The target is a DUF2188 domain-containing protein from Catellatospora.

Target sequence: MQRTVYRVMPAGQKWELREGERVVASHDRKEDLVNQARQTARDSKPSQLVIHDGEGRVEDESTYQDDPFPPAG

Starting binder sequence: SNEALEELVKRGVELLTEKEMENILEASKYLLPEEYKEDVEKMKKWVRNSKMSEEAKKYFLEALDLVAESGGKVKEFKKYLREAIRRR

Predicted structure:
Amino acid sequence: MQRTVYRVMPAGQKWELREGERVVASHDRKEDLVNQARQTARDSKPSQLVIHDGEGRVEDESTYQDDPFPPAG
Amino acid sequence: SNEALEELVKRGVELLTEKEMENILEASKYLLPEEYKEDVEKMKKWVRNSKMSEEAKKYFLEALDLVAESGGKVKEFKKYLREAIRRR
Repeated sequence: MQRTVYRVMPAGQKWELREGERVVASHDRKEDLVNQARQTARDSKPSQLVIHDGEGRVEDESTYQDDPFPPAG
Repeated sequence: SNEALEELVKRGVELLTEKEMENILEASKYLLPEEYKEDVEKMKKWVRNSKMSEEAKKYFLEALDLVAESGGKVKEFKKYLREAIRRR
């Protein structure tokens, strides 16, 4: 299954929402960008949202798709 | 409390094999903060049906009940899971 991958990443004093390598939004406040990013990812299923912290580490990953939940391991 | 949630997750992860850690981390990506009521119940079902030990299931089911009771500490659950796995 192909997924659109969105990333929330720090960019200097701001935060960027990237779709692959393309910057599609930016915001001074991370929380505001994250709220926008979640809406964007939900509206673009199947998708994945990867949120980075201020040091560039992955802070959270969320997968948006229609059911079912991933298969038991 | 956040402290109780963190401890339950740590105890559960300590009982997992490496493959089980990979599996639960992947499943947790489907747990969304904005859909927490529905997603917590789906995650509990996933845990019950998994191959982890019954003791590990007990810890994760208790943790997920706490998430539901506390009004959706989904971000905290996912954070503590990731941190506990990284430490191993």

All structures and binding effects described here are computer predictions, not measurements.

## Design 1

Q: What happens when the binder's loop residue Leu32 is swapped to Asn, and Trp46 in helix 3 to Tyr?

A: The design ranks level with the start, which remains the incumbent. Leu32 packs against the target's Ser62 and Tyr64; Asn keeps the Tyr64 contact and hydrogen-bonds to Ser62 and the Thr63 backbone. Tyr46 rests on target Pro70, giving up the tryptophan's contact with Ala72 and hydrogen bond to the Pro71 backbone. Binder Glu34 also loses its salt bridge to target Arg38, so gains and losses may cancel.

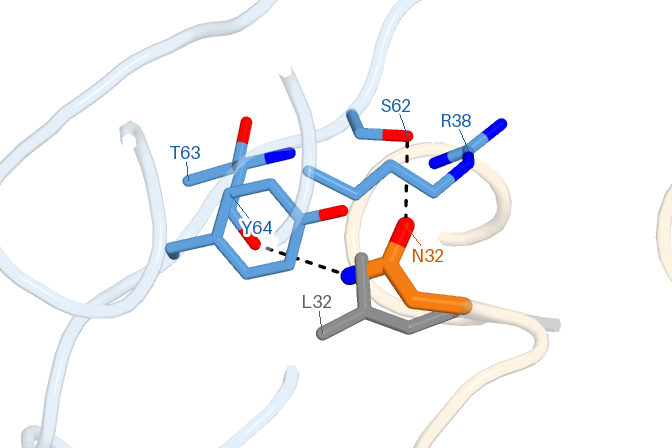
Leu32 to Asn near target Arg38, Ser62, Thr63 and Tyr64, with the old side chain gray, the new one orange and target residues blue. The close-ups each come from a single predicted structure, whose polar contacts are dashed; the description keeps to bonds found in a majority of the models.

## Design 2

Q: How does the binder fare with two loop swaps, Leu32 to Glu and Glu35 to Lys?

A: It ranks lower, and both are dropped. The complex cannot be modelled reliably, so any explanation is tentative. Glu would put a charge where leucine packs against target Ser62 and Tyr64, while Lys35 could be repelled by target Arg42, which Glu35 only grazes.

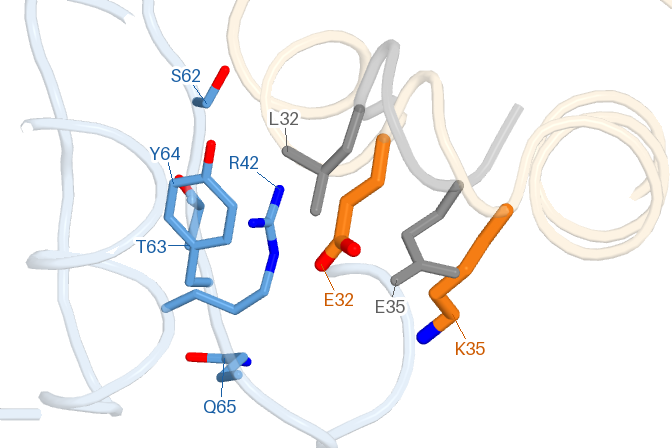
Leu32 to Glu and Glu35 to Lys, with target Arg42 and Ser62 through Gln65.

## Design 3

Q: What about Asp39 to Tyr in the binder's helix 3, together with Arg82 to Ala in helix 5?

A: This design is expected to be a weaker binder, and the incumbent stays. Its placement on the target is uncertain. Alanine cannot make arginine's hydrogen bond to the target's Glu59 backbone, and tyrosine might crowd target Phe69, which Asp39 just brushes. Either swap could be responsible.

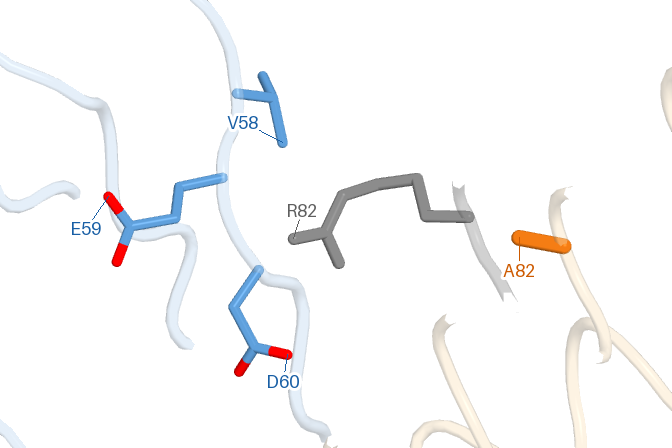
Arg82 to Ala beside target Val58, Glu59 and Asp60.

## Design 4

Q: What does Leu32 to Tyr do on its own in the binder's loop?

A: It is predicted to destabilize the complex and is not kept. No dependable binding arrangement emerges. The space leucine occupies against target Ser62 and Tyr64 may be unable to take a large, rigid ring.

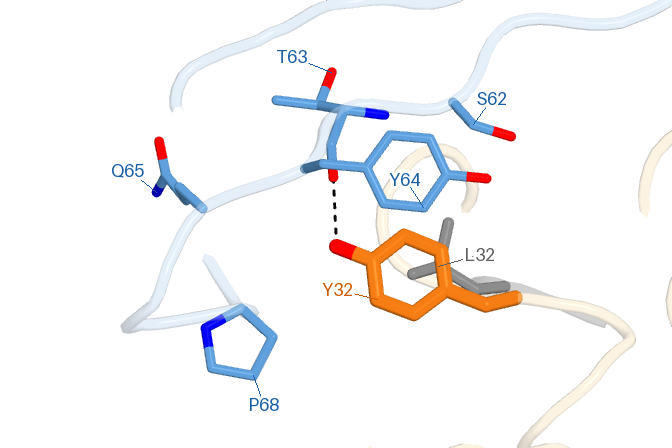
Leu32 to Tyr, shown with target Ser62 through Gln65 and Pro68.

## Design 5

Q: How does Lys75 to Arg, in the binder's helix 5, compare with the incumbent?

A: Predicted binding is essentially unchanged, so lysine stays. Both side chains hold a positive charge near the target's positively charged Arg38, and any repulsion presumably persists.

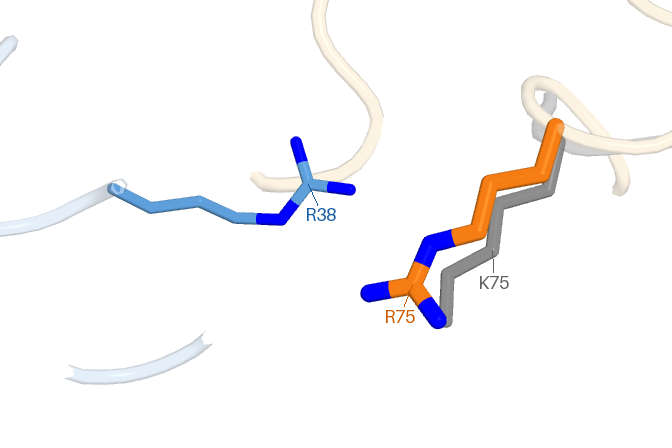
Lys75 to Arg near target Arg38.

## Design 6

Q: What follows from Lys42 to Ser in the binder's helix 3, combined with Lys75 to Ala?

A: The pair is predicted to boost binding, and this design becomes the incumbent. Ser42 packs against target Phe69, as the lysine did. Ala75 makes no lasting contact but removes the like charge beside target Arg38, a plausible benefit, though the swaps cannot be credited separately. Elsewhere, binder Arg82 and Arg86 pick up contacts with target Val58, while binder Glu34 loses its salt bridge to Arg38.

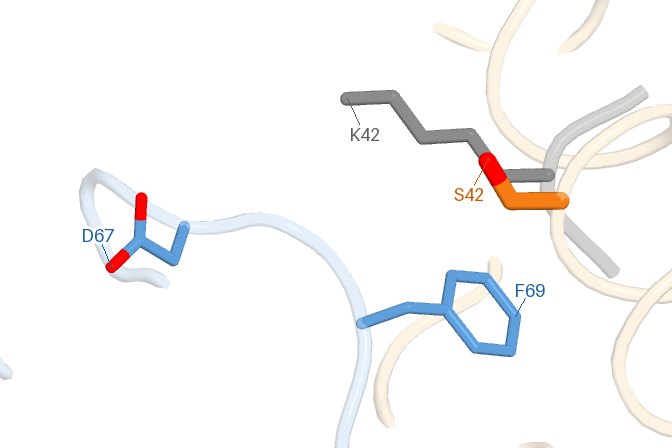
Lys42 to Ser, with target Asp67 and Phe69.

## Design 7

Q: What is the effect of Glu35 to Asp in the binder's loop?

A: The two designs come out about even in the prediction, and the incumbent holds. Glu35 has no consistent partner, whereas Asp forms a salt bridge with target Arg42. However, binder Arg82 and Arg86 let go of target Val58, which may offset the new charge pair.

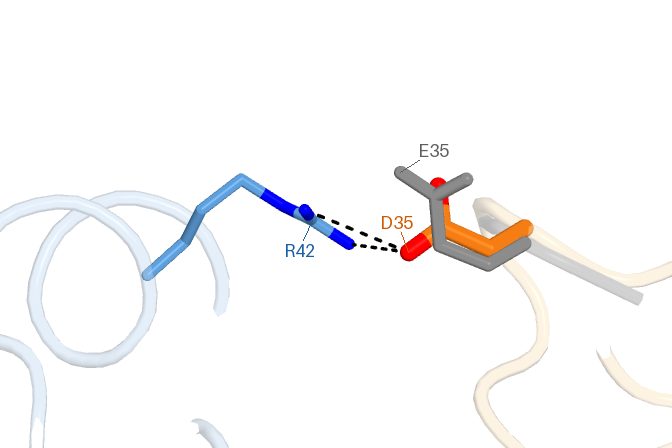
Glu35 to Asp beside target Arg42.

## Design 8

Q: Where does Tyr80 to Leu, in the binder's helix 5, leave the design?

A: It ranks higher, and Leu80 is carried forward. Neither side chain touches the target consistently, so contacts do not explain the gain. Leucine is a good helix former and might suit the binder's own fold better.

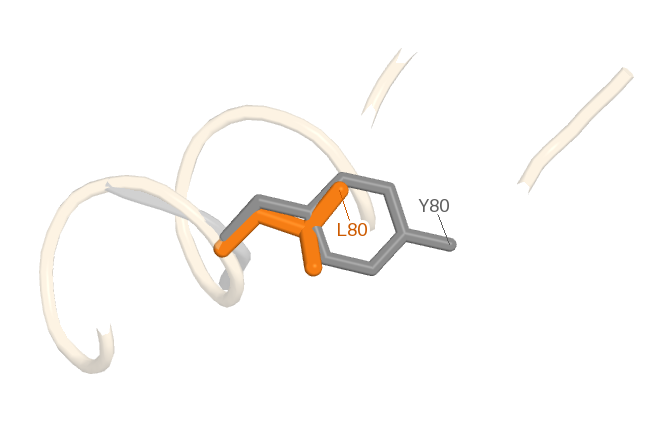
Tyr80 to Leu, with no target residue close enough to draw.

## Design 9

Q: How does Ala27 to Ile, in the binder's helix 2, play out?

A: The swap is predicted to diminish binding, so alanine stays. Ala27 scarcely reaches target Phe69, while Ile packs against both Phe69 and Pro70. Binder Tyr30 also gains a hydrogen bond to target Arg3, and binder Asp39 settles against Phe69. These added contacts do not account for the loss; the bulkier, beta-branched side chain may strain the helix or its fit.

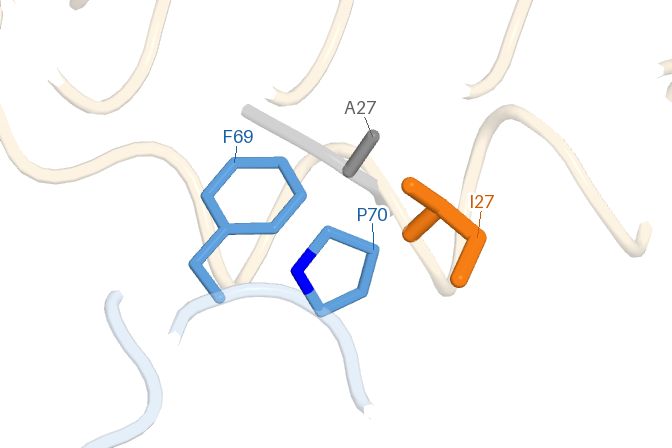
Ala27 to Ile next to target Phe69 and Pro70.

## Design 10

Q: What if the binder takes Pro33 to Asp in the loop and Lys78 to His in helix 5?

A: It comes out far behind in the prediction, and neither swap survives. The new complex is too uncertain to read contacts from. In the incumbent, Pro33 packs against target Arg38, and Lys78 forms a salt bridge with target Asp60 and a hydrogen bond to the Glu61 backbone. Shorter, mostly neutral histidine probably cannot do the same, but losing the proline could matter as much.

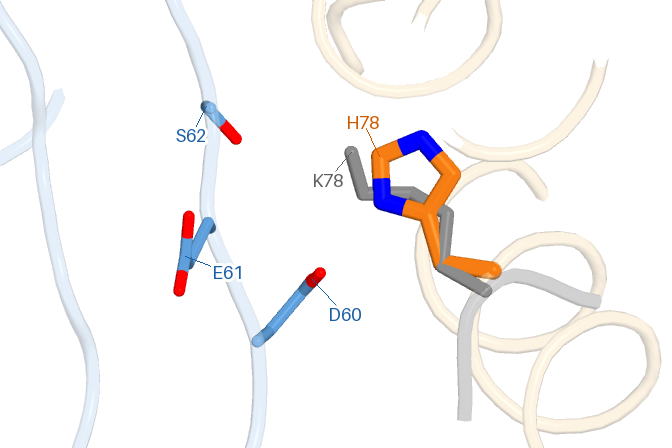
Lys78 to His, with target Asp60, Glu61 and Ser62.

## Design 11

Q: What comes of Glu34 to Asp in the binder's loop?

A: A weaker binder is expected, and Glu34 is retained. Glutamate lies against target Arg38 and Tyr64 and hydrogen-bonds to the tyrosine. Aspartate, one carbon shorter, keeps the Arg38 contact and forms a salt bridge with target Arg42, but loses Tyr64. Reaching Tyr64 appears to matter more than that charge pair.

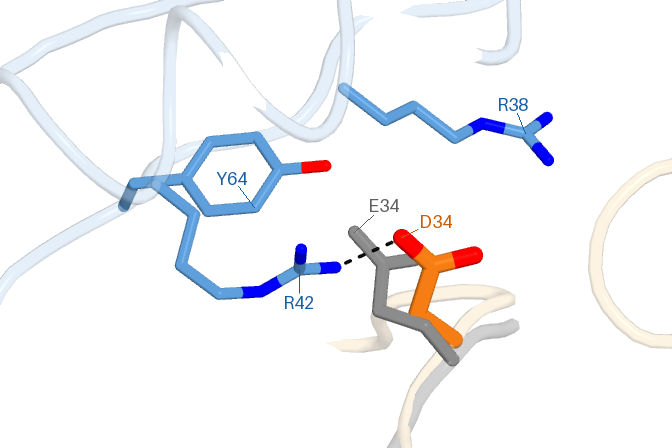
Glu34 to Asp among target Arg38, Arg42 and Tyr64.

## Design 12

Q: And what of Leu32 to Val in the same binder loop?

A: Valine ranks lower, leaving the incumbent in place. It touches target Ser62 and Tyr64 just as leucine does, and binder Glu34 gains contact with target Arg42, so the contacts give no clear cause. Shape may matter: leucine and asparagine, which appeared in a design that ranked level, have a similar length and branch point, unlike valine, glutamate or tyrosine.

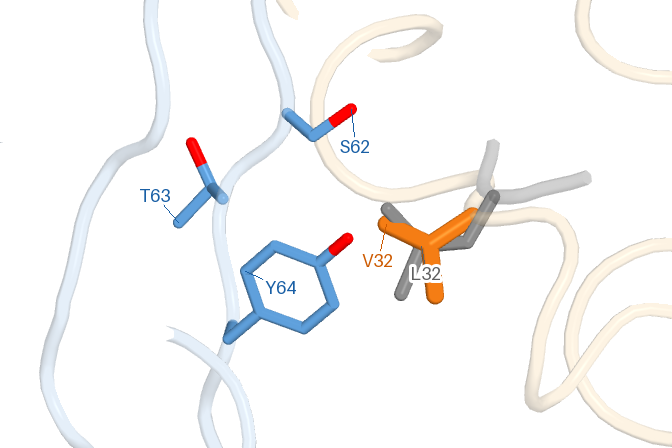
Leu32 to Val against target Ser62, Thr63 and Tyr64.

## Design 13

Q: How do Tyr30 to His in the binder's helix 2 and Met52 to Leu in a loop perform together?

A: They are predicted to stabilize the complex, and both join the incumbent. His30 keeps tyrosine's packing against target Thr63, Phe69 and Pro70 but not Gln65, so a smaller ring seems sufficient. Position 52 has no regular target contact before or after. Binder Lys78 and Lys79 gain packing against target Asp60 and Glu59, respectively. Which swap drives the gain is unresolved.

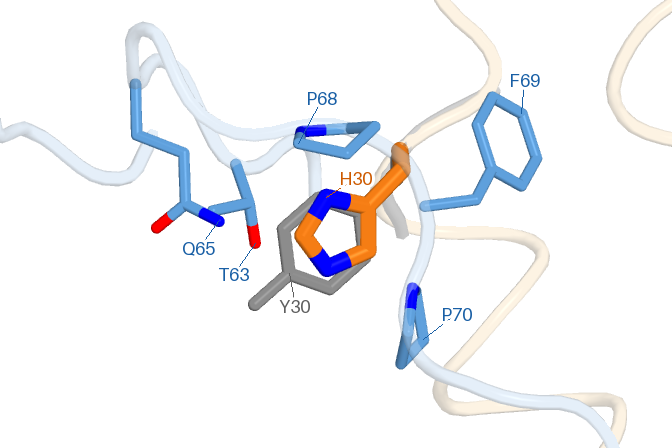
Tyr30 to His, with target Thr63, Gln65, Pro68, Phe69 and Pro70.

## Design 14

Q: What results from Asp39 to Ser in the binder's helix 3?

A: This design comes out far ahead in the prediction and takes over as the incumbent. Asp39 presses on target Phe69, whereas serine has no steady contact. Around it, binder Ala27 now packs against Phe69, Ser42 hydrogen-bonds to that residue's backbone, and Lys45 meets target Pro70. Binder His30, Met43 and Trp46 lose contact with target Pro70, Phe69 and Ala72, respectively.

A small, neutral side chain may let this hydrophobic target loop settle more comfortably. That would also fit the lower rank of the design carrying bulky Tyr39, although it included another swap.

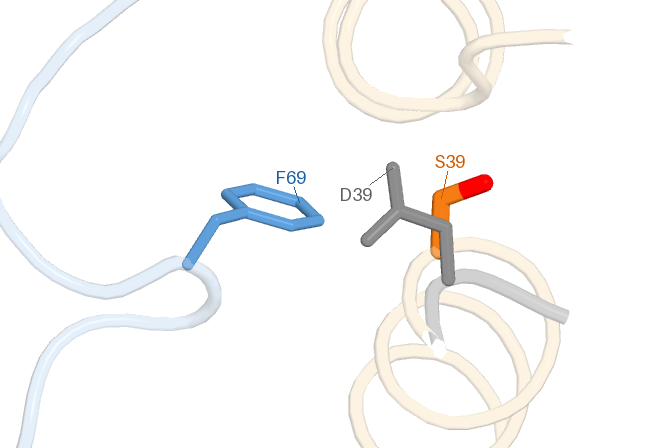
Asp39 to Ser near target Phe69.

## Design 15

Q: How does the binder respond to Pro33 to Met in its loop?

A: It ranks far lower, and proline is kept. Pro33 sits against target Arg38, which methionine hardly touches. Binder Glu34 also loses Arg38, Ser42 loses its hydrogen bond to target Phe69, and Lys45 leaves target Pro70, although binder Met43 regains Phe69. Such widespread changes suggest that proline's rigid ring holds the loop in shape, consistent with the large drop in the design carrying Asp33.

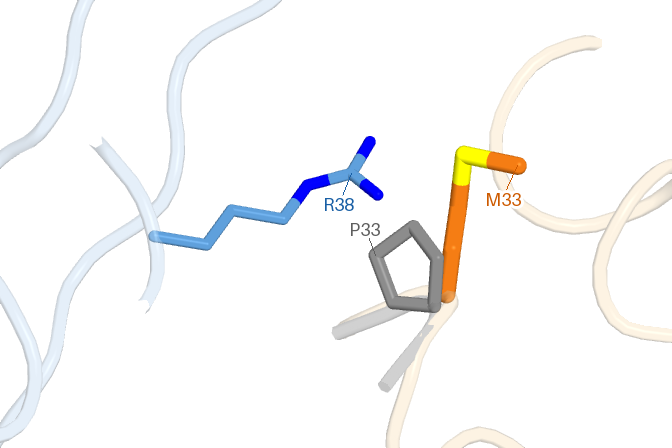
Pro33 to Met beside target Arg38.

## Design 16

Q: What happens with Trp46 to Val in the binder's helix 3?

A: The swap is predicted to diminish binding sharply and is discarded. Tryptophan packs against target Phe69 and Pro70, while valine makes no sustained contact. The binder shifts on the target, and its Ser42 and Lys45 lose their packing against the same loop. A broad aromatic face seems important here, which fits tyrosine being tolerated in design 1.

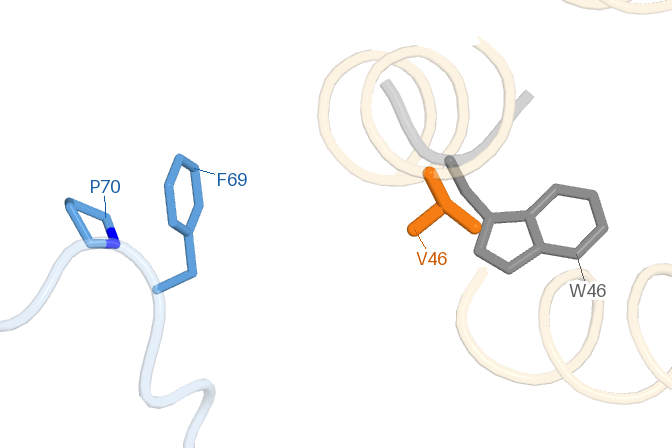
Trp46 to Val, with target Phe69 and Pro70.

## The resulting binder

Design 14 is the best overall, ranking far higher than the start with a confidently predicted interface. It carries Tyr30 to His, Asp39 to Ser, Lys42 to Ser, Met52 to Leu, Lys75 to Ala and Tyr80 to Leu.

Final binder sequence: SNEALEELVKRGVELLTEKEMENILEASKHLLPEEYKESVESMKKWVRNSKLSEEAKKYFLEALDLVAESGGKVAEFKKLLREAIRRR

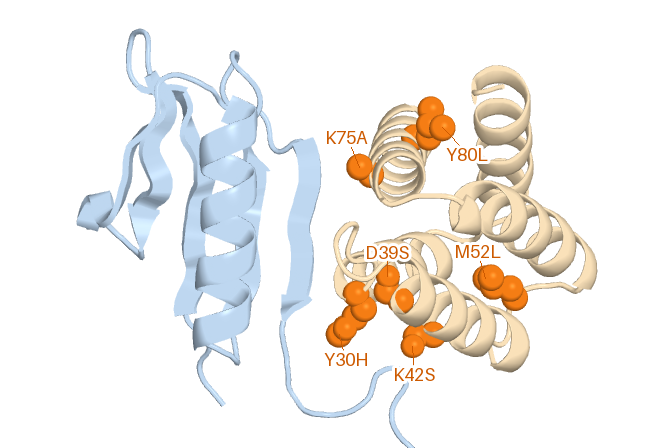
The whole final complex, with the target pale blue, the binder pale orange and side chains that differ from the start as orange spheres.

## What this target wants

Around the target's Phe69 and Pro70, the predictions favor a large aromatic at binder position 46 and small residues at 27 and 39, supported by His30, Ser42 and Lys45. Near target Ser62, Tyr64 and Arg38, they favor a leucine-shaped side chain at binder position 32, proline at 33 and the reach of glutamate at 34.

Along the target's acidic strand, the modelled interface uses positive side chains. Binder Lys78 pairs with Asp60, and Lys29, which is never varied, pairs with Glu61 and makes a backbone hydrogen bond to Thr63. Away from the interface, leucine is favored at binder position 80.

The predictions argue against extra bulk at binder position 27, aspartate at 39, valine or tyrosine at 32, shortening Glu34, replacing Pro33 or losing the ring at 46. Less certainly, they discourage positive charge beside target Arg38. Added contacts alone do not ensure better predicted binding: the largest single-swap gain comes from a smaller, neutral side chain that no longer rests on the target.